# Mutating a minibinder against an XRE family transcriptional regulator

The target is an XRE family transcriptional regulator, or possibly one domain of it. Its site is largely helical and mixes hydrophobic and charged side chains.

Target sequence: MTDPDDRFGMPDSAFKSARESHGLNSPVFRAGMYVPSRHEVATLSAAKLLPIVVDWMWESPSELIPNNDQISQLRAILLSRPDAAAPEVRELIVACEDYLKV

Starting design, a 68-residue minibinder: SLSPSEEIEKGKRLKNLYGYANPLAISIRLFEQRLEREGEDPEVREAIRILKAKLRSVLEEIERVKAQ

This is the structural model for those sequences.
């Protein structure tokens, strides 16, 4: 059973390293320092979730860039949502698939 | 002028920037359509605002890279 508060296994040391490298006032700190929890991916509305996921995928500092396993897990949670058929959730699923196809 | 290796890196940078821009543009359109169909929703309107600001920034960066 995976911890709902887990942030896809991103270690605390990666957050610490990114903070030390970029400082608290850097644009990277404000835009890309947030990795969603598994619970947030499962439960947040698409309107709240989409900016968060896009920031993680494309604005993260190098220490926090998601790997393919993390994006595969993200995709799996999105597919299990009751609203997986909604266009906005489908777009997130497609974004995951595009990310993984390399 | 750019060397062959610099042209390759420019092309990779542009591909990544379009990969960022495309989901932003699609999602904005989907949320705007949702507002039209389902009426005012402050959460959706805020998402549109955030995504438009991000898209504007990405499109500006695309133009800067293309001008190199």
């Amino acid at each position: 059973m995976t911890d709902p508060d887990d942030r896809f296994g991103m270690p605390d040391s990666a957050f610490k390293s990114a903070r030390e490298s970029h400082g608290l006032n850097s644009p990277v700190f404000r835009a890309g320092m947030y990795v969603p929890s598994r619970h947030e991916v499962a439960t947040l509305s698409a309107a709240k979730l989409l900016p968060i996921v896009v920031d993680w995928m494309w604005e993260s500092p190098s220490e926090l860039i998601p790997n393919n396993d993390q994006i595969s897990q993200l995709r799996a949670i999105l597919l299990s949502r009751p609203d997986a058929a909604a266009p906005e959730v489908r777009e997130l699923i497609v974004a995951c698939e595009d990310y993984l196809k390399v | 002028s750019l060397s062959p290796s610099e042209e390759i890196e420019k092309g990779k940078r542009l591909k990544n920037l379009y990969g960022y821009a495309n989901p932003l543009a699609i999602s904005i359109r989907l949320f705007e359509q949702r507002l039209e169909r389902e009426g005012e929703d402050p959460e959706v309107r805020e998402a549109i605002r955030i995504l438009k600001a991000k898209l504007r920034s990405v499109l500006e960066e695309i133009e800067r890279v293309k001008a190199q």

The binder's first helix faces target Leu50, Val54, Trp58, Glu59, Pro87, Glu88 and Glu91, while its second meets Ser45, Ala47, Lys48, Pro51 and Asp55. All structures and outcomes are computed rather than measured, with each effect judged by comparing predicted interfaces.

## 1. Lysine in place of Glu43

Glu43, on the binder's second helix, hydrogen-bonds to target Ser45, packs against Ala47 and Lys48, and forms a salt bridge with Lys48. All told, the lysine variant is predicted to bind far more weakly, and it is set aside. It has no reliable modelled placement, but a positive charge beside target Lys48 probably turns attraction into repulsion.

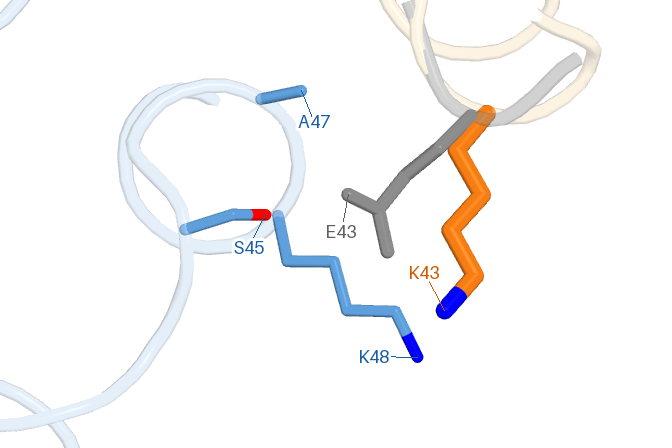
Lysine in place of Glu43, laid onto the earlier design's pose near target Ser45, Ala47 and Lys48, with the old side chain gray, the new one orange and target residues blue. Each close-up shows one of several predicted models, with close polar atoms joined by dashes; the discussion ignores those that don't recur across predictions.

## 2. Leucine in place of Phe31

Phe31, on the first helix, rests against target Ala46, Ala47, Leu50 and Glu88. The leucine variant looks like a worse binder than the starting design in the prediction, so Phe31 stays. Leucine reaches only Ala47 and Leu50, and binder Glu43 and Leu51 also lose some packing. The broad ring seems to fill this patch better.

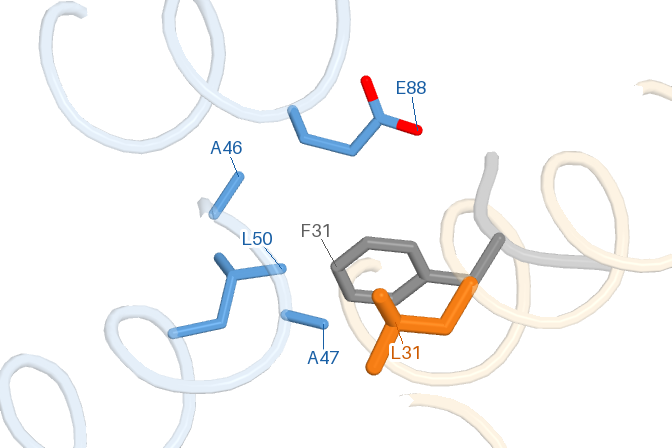
Leucine in place of Phe31, with target Ala46, Ala47, Leu50 and Glu88.

## 3. Glutamine in place of Tyr20

The first helix's Tyr20 lies against target Val54, Trp58 and Glu59 and hydrogen-bonds to Glu59. The way I see it, glutamine is a large loss for predicted binding, and tyrosine is retained. The variant cannot be placed with confidence. Glutamine can still hydrogen-bond, so the missing aromatic surface is the likelier cause.

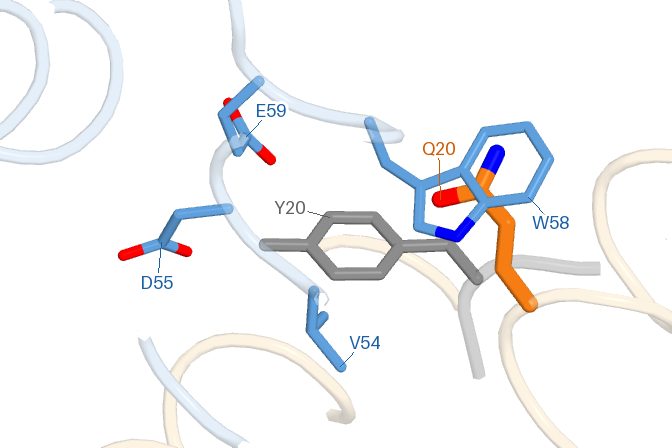
Glutamine in place of Tyr20, with target Val54, Asp55, Trp58 and Glu59.

## 4. Lysine in place of Arg34

Arg34, on the first helix, only grazes target Glu88. Given lysine, predicted binding rises, and this becomes the best design so far. Lys34 forms a salt bridge with Glu88, although binder Leu30 stops packing on that residue. Both side chains are positive, so lysine's shorter reach may simply position the charge better.

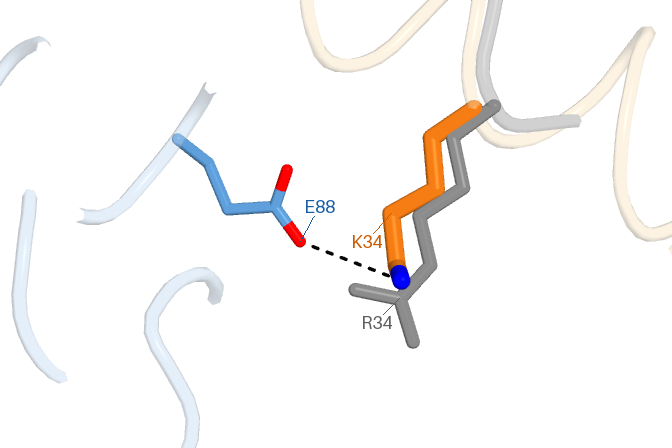
Lysine in place of Arg34, with target Glu88.

## 5. Glutamate in place of Leu30

Leu30, also on the first helix, sits against target Pro87 and Glu91. The predicted consequence of glutamate is greatly weakened binding, and the mutation is dropped. No dependable pose emerges. A carboxylate here would presumably give up hydrophobic packing and be repelled by target Glu88 and Glu91.

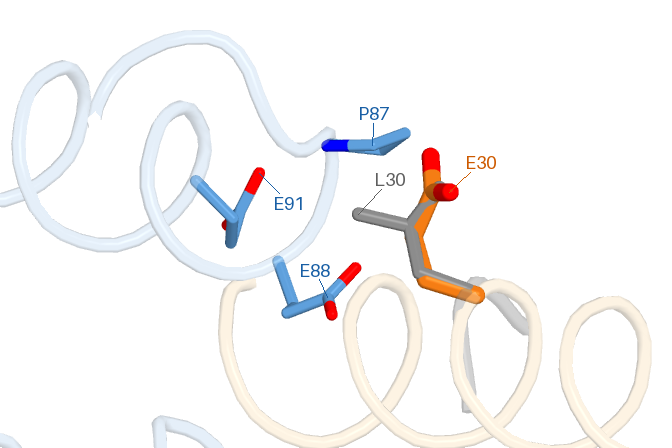
Glutamate in place of Leu30, with target Pro87, Glu88 and Glu91.

## 6. Threonine in place of Glu43

In the best design so far, binder Glu43 hydrogen-bonds to target Ser45 and lies along Ala47 and Lys48. All told, the threonine variant is expected to bind more weakly, so glutamate stays. Only the packing on Lys48 survives. Threonine is probably too short to reach Ser45, and it has no charge to complement Lys48.

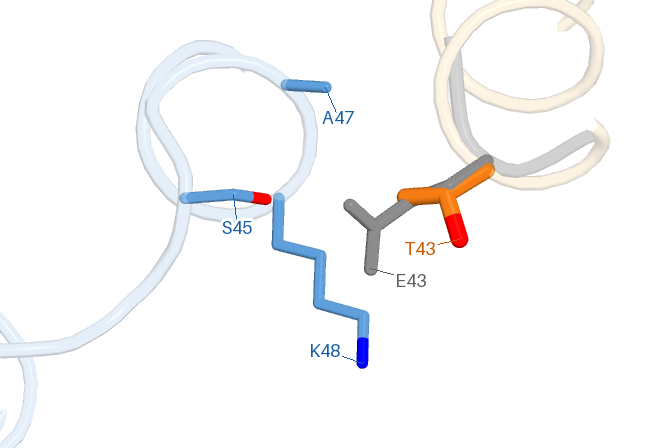
Threonine in place of Glu43, with target Ser45, Ala47 and Lys48.

## 7. Isoleucine in place of Lys34

Binder Lys34 holds the salt bridge to target Glu88. In the prediction, the isoleucine variant looks like a far worse binder than the best design so far, and it is discarded. Ile34 hardly meets Glu88. Binder Lys15, Gly19 and Pro23 gain contacts with target Val102, Trp58 and Val54, respectively, but these apparently cannot replace the charge pair.

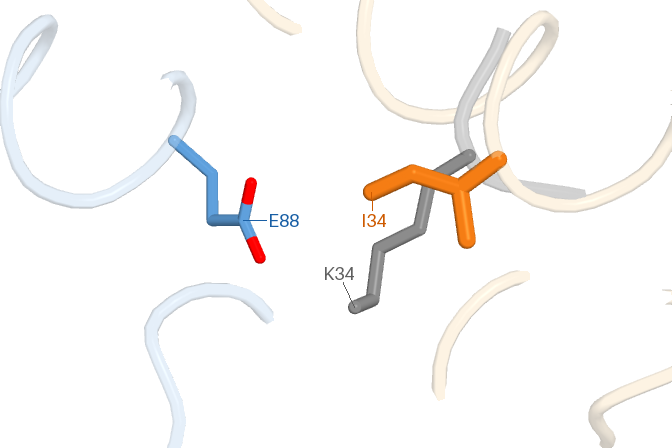
Isoleucine in place of Lys34, with target Glu88.

## 8. Valine in place of Ala47

The binder's Ala47, on the second helix, packs against the target's own Ala47. As I read it, valine is a loss for predicted binding, and alanine remains. Valine also reaches target Pro51, and binder Gly19 gains a backbone hydrogen bond to Trp58, but binder Ile50 loses its contact with Pro51. The extra bulk may crowd a close fit.

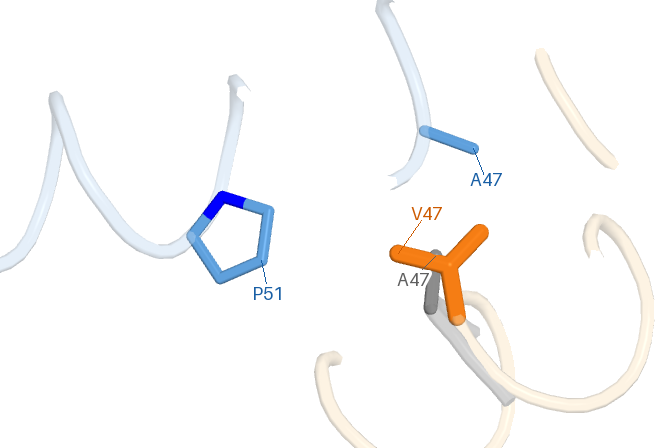
Valine in place of binder Ala47, with target Ala47 and Pro51.

## 9. Methionine in place of Leu51

Leu51, on the second helix, contacts target Leu50 and Pro51. Given methionine, predicted binding stays about level, and the mutation is not carried forward. Met51 only brushes those residues, while binder Gly19 gains a backbone hydrogen bond to Trp58 and Pro23 packs on Val54. The changes may offset each other, or leucine's packing may contribute little.

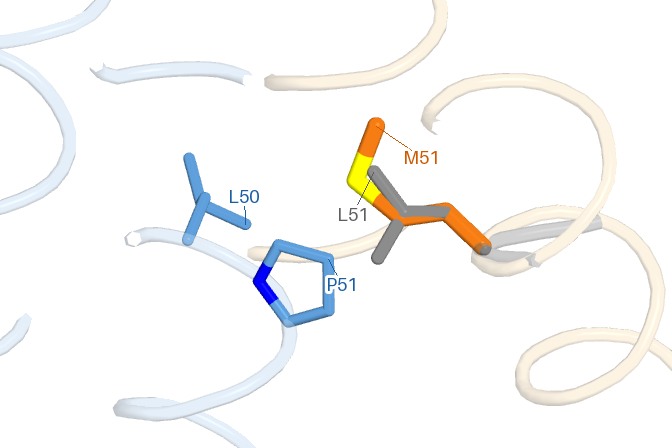
Methionine in place of Leu51, with target Leu50 and Pro51.

## 10. Histidine in place of Asn16

Asn16, on the first helix, makes only glancing contact with target Trp58. The predicted consequence of histidine is greatly strengthened binding, and this variant, which also carries Lys34, is now the best design so far. His16 packs on Trp58 and hydrogen-bonds to its backbone, while binder Pro23 settles against Val54. The imidazole probably succeeds by combining a flat ring with a hydrogen-bonding nitrogen.

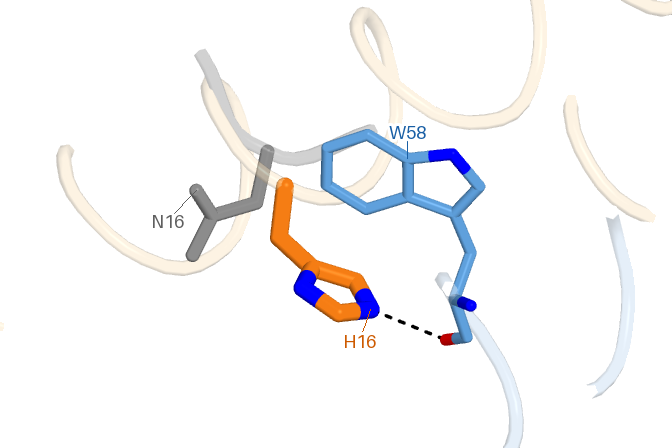
Histidine in place of Asn16, with target Trp58.

## 11. Proline in place of Gly19

Gly19, about a helical turn past binder His16, lightly touches target Trp58. All told, the proline variant is predicted to bind more weakly, so glycine is kept. Pro19 does pack on Trp58, so the contacts do not explain the decline. Proline lacks a backbone amide hydrogen and may strain the helix.

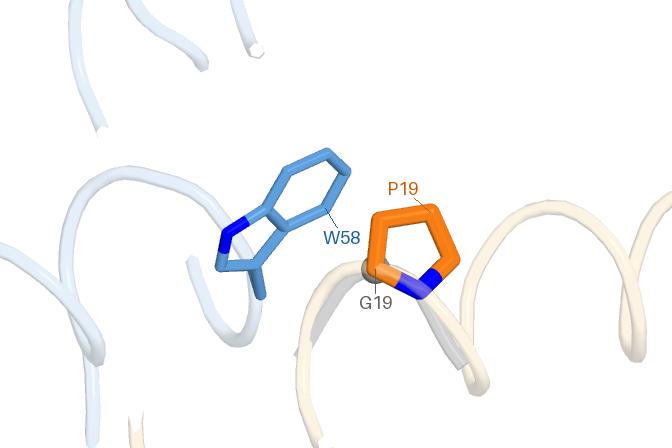
Proline in place of Gly19, with target Trp58.

## 12. Aspartate in place of Glu43

Binder Glu43 currently hydrogen-bonds to target Ser45, packs on Ala47 and Lys48, and pairs with the charge of Lys48. The aspartate variant looks like a worse binder than the best design so far in the prediction, and it is set aside. The salt bridge persists, but the hydrogen bond and packing go. Binder Tyr20 loses a hydrogen bond to Asp55, Pro23 its packing on Val54, and Lys54 its packing on Asp55. Length appears to matter here as well as charge.

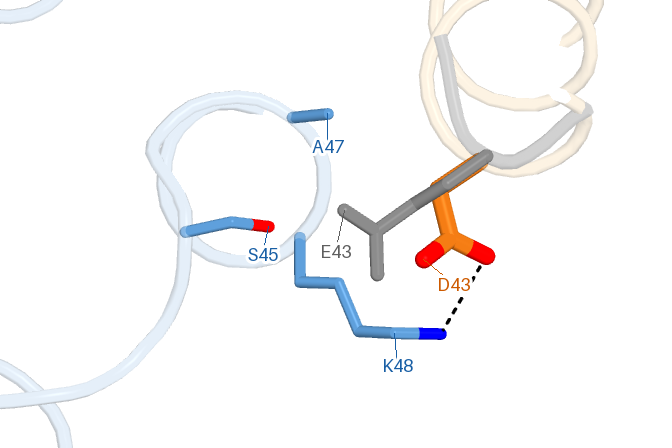
Aspartate in place of Glu43, with target Ser45, Ala47 and Lys48.

## 13. Glycine in place of His16

Binder His16 rests on target Trp58 and hydrogen-bonds to its backbone. The way I see it, glycine is a large loss for predicted binding, and histidine stays. Gly16 scarcely reaches Trp58, and binder Tyr20, Pro23 and Leu30 lose contacts with target Asp55, Val54 and Glu91, respectively. This suggests that histidine helps seat the whole first helix, which flexible glycine may also destabilize.

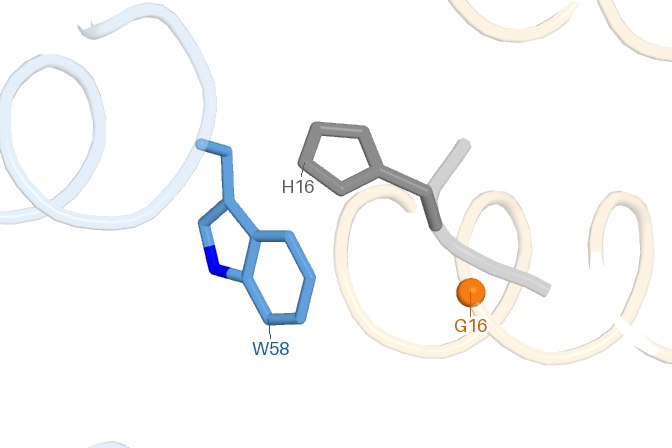
Glycine in place of His16, with target Trp58.

## 14. Arginine in place of Ser27

Ser27, on the first helix, tucks against target Leu50. Given arginine, predicted binding drops sharply, and serine is retained. The variant's position on the target is uncertain. A long, charged side chain probably cannot fit this tight spot, even with target Glu91 nearby.

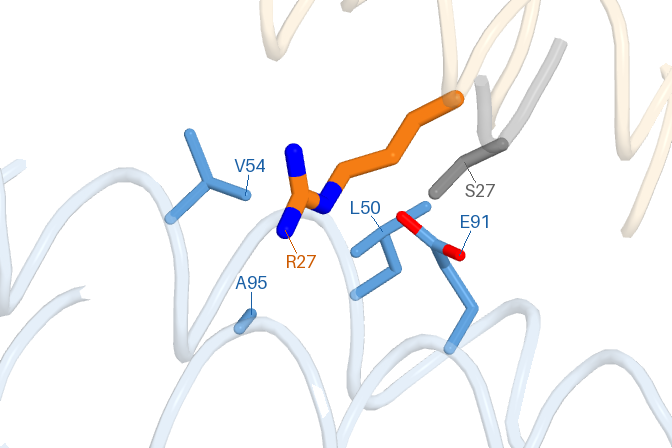
Arginine in place of Ser27, with target Leu50, Val54, Glu91 and Ala95.

## 15. Valine in place of Leu51

Binder Leu51 lies against target Leu50 and Pro51. The predicted consequence of valine is strengthened binding, and it joins His16 and Lys34 in the best design so far. Val51 packs only on Leu50, and binder Ile50 loses its contact with Pro51, so the contacts do not account for the gain. Since methionine made little difference, a more compact side chain may let the helices settle better.

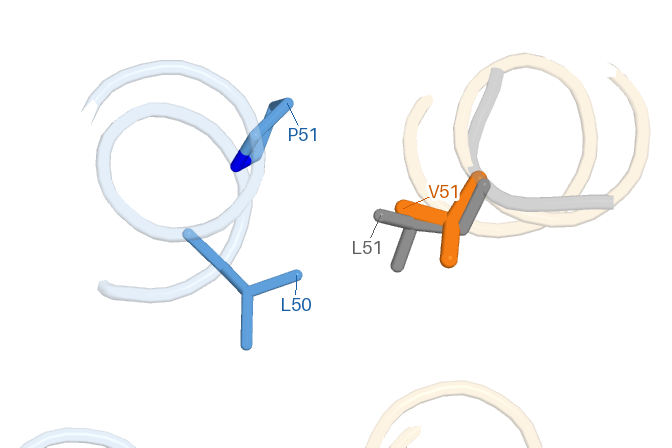
Valine in place of Leu51, with target Leu50 and Pro51.

## 16. Histidine in place of Arg37

Arg37, toward the end of the first helix, skims target Pro87. All told, the histidine variant is predicted to bind about the same, and it is not adopted. His37 makes no lasting contact with the target, so this position seems peripheral.

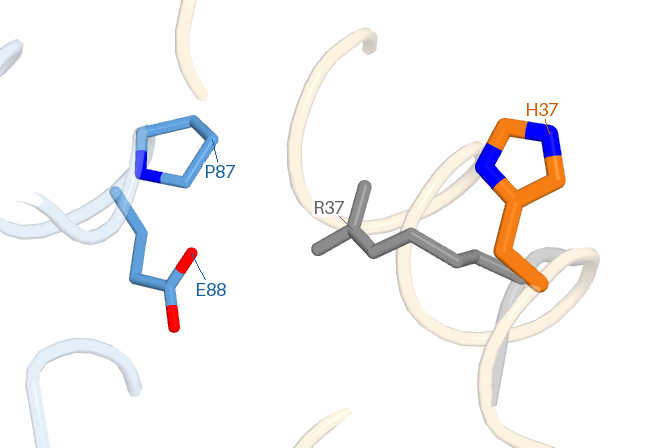
Histidine in place of Arg37, with target Pro87 and Glu88.

## The final design

The best design overall is design 15, with histidine in place of Asn16, lysine in place of Arg34 and valine in place of Leu51. It is predicted to bind far better than the starting design, with a confidently modelled interface.

Final sequence: SLSPSEEIEKGKRLKHLYGYANPLAISIRLFEQKLEREGEDPEVREAIRIVKAKLRSVLEEIERVKAQ

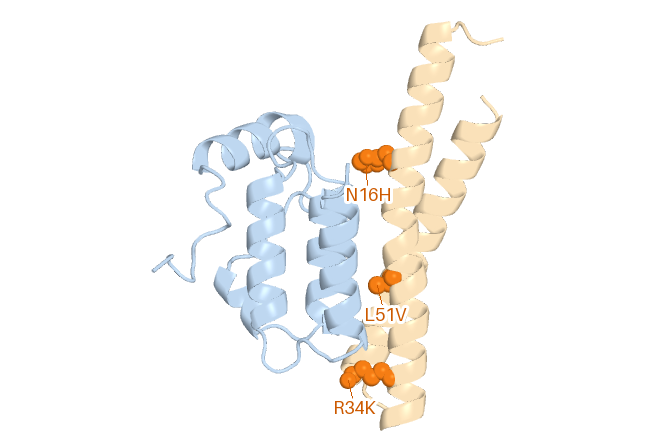
The whole final complex, with the target pale blue, the binder pale orange and the side chains that differ from the start as orange spheres.

## What this target wants

The predictions favor rings around target Trp58: histidine at binder position 16, which also bonds to the target backbone, and tyrosine at 20, which covers Val54 and Glu59 and ends up hydrogen-bonded to Asp55. Further along, they favor leucine at 30 against target Pro87 and Glu91, and phenylalanine at 31 over Ala46, Ala47 and Glu88.

Charged positions do best with both a suitable sign and a suitable reach: lysine at binder position 34 for target Glu88, and glutamate at 43 for Ser45 and Lys48. Binder Lys54 also pairs with target Asp55, though it is never varied. Elsewhere, small residues are favored: glycine at 19, serine at 27, alanine at 47 and valine at 51.

The predictions argue against stripping the rings from binder positions 16, 20 and 31, placing an acid at 30, losing the positive charge at 34, or shortening the side chain or reversing its charge at 43. They also disfavor proline at 19 and added bulk at 27 or 47, even where the larger residue makes new contacts.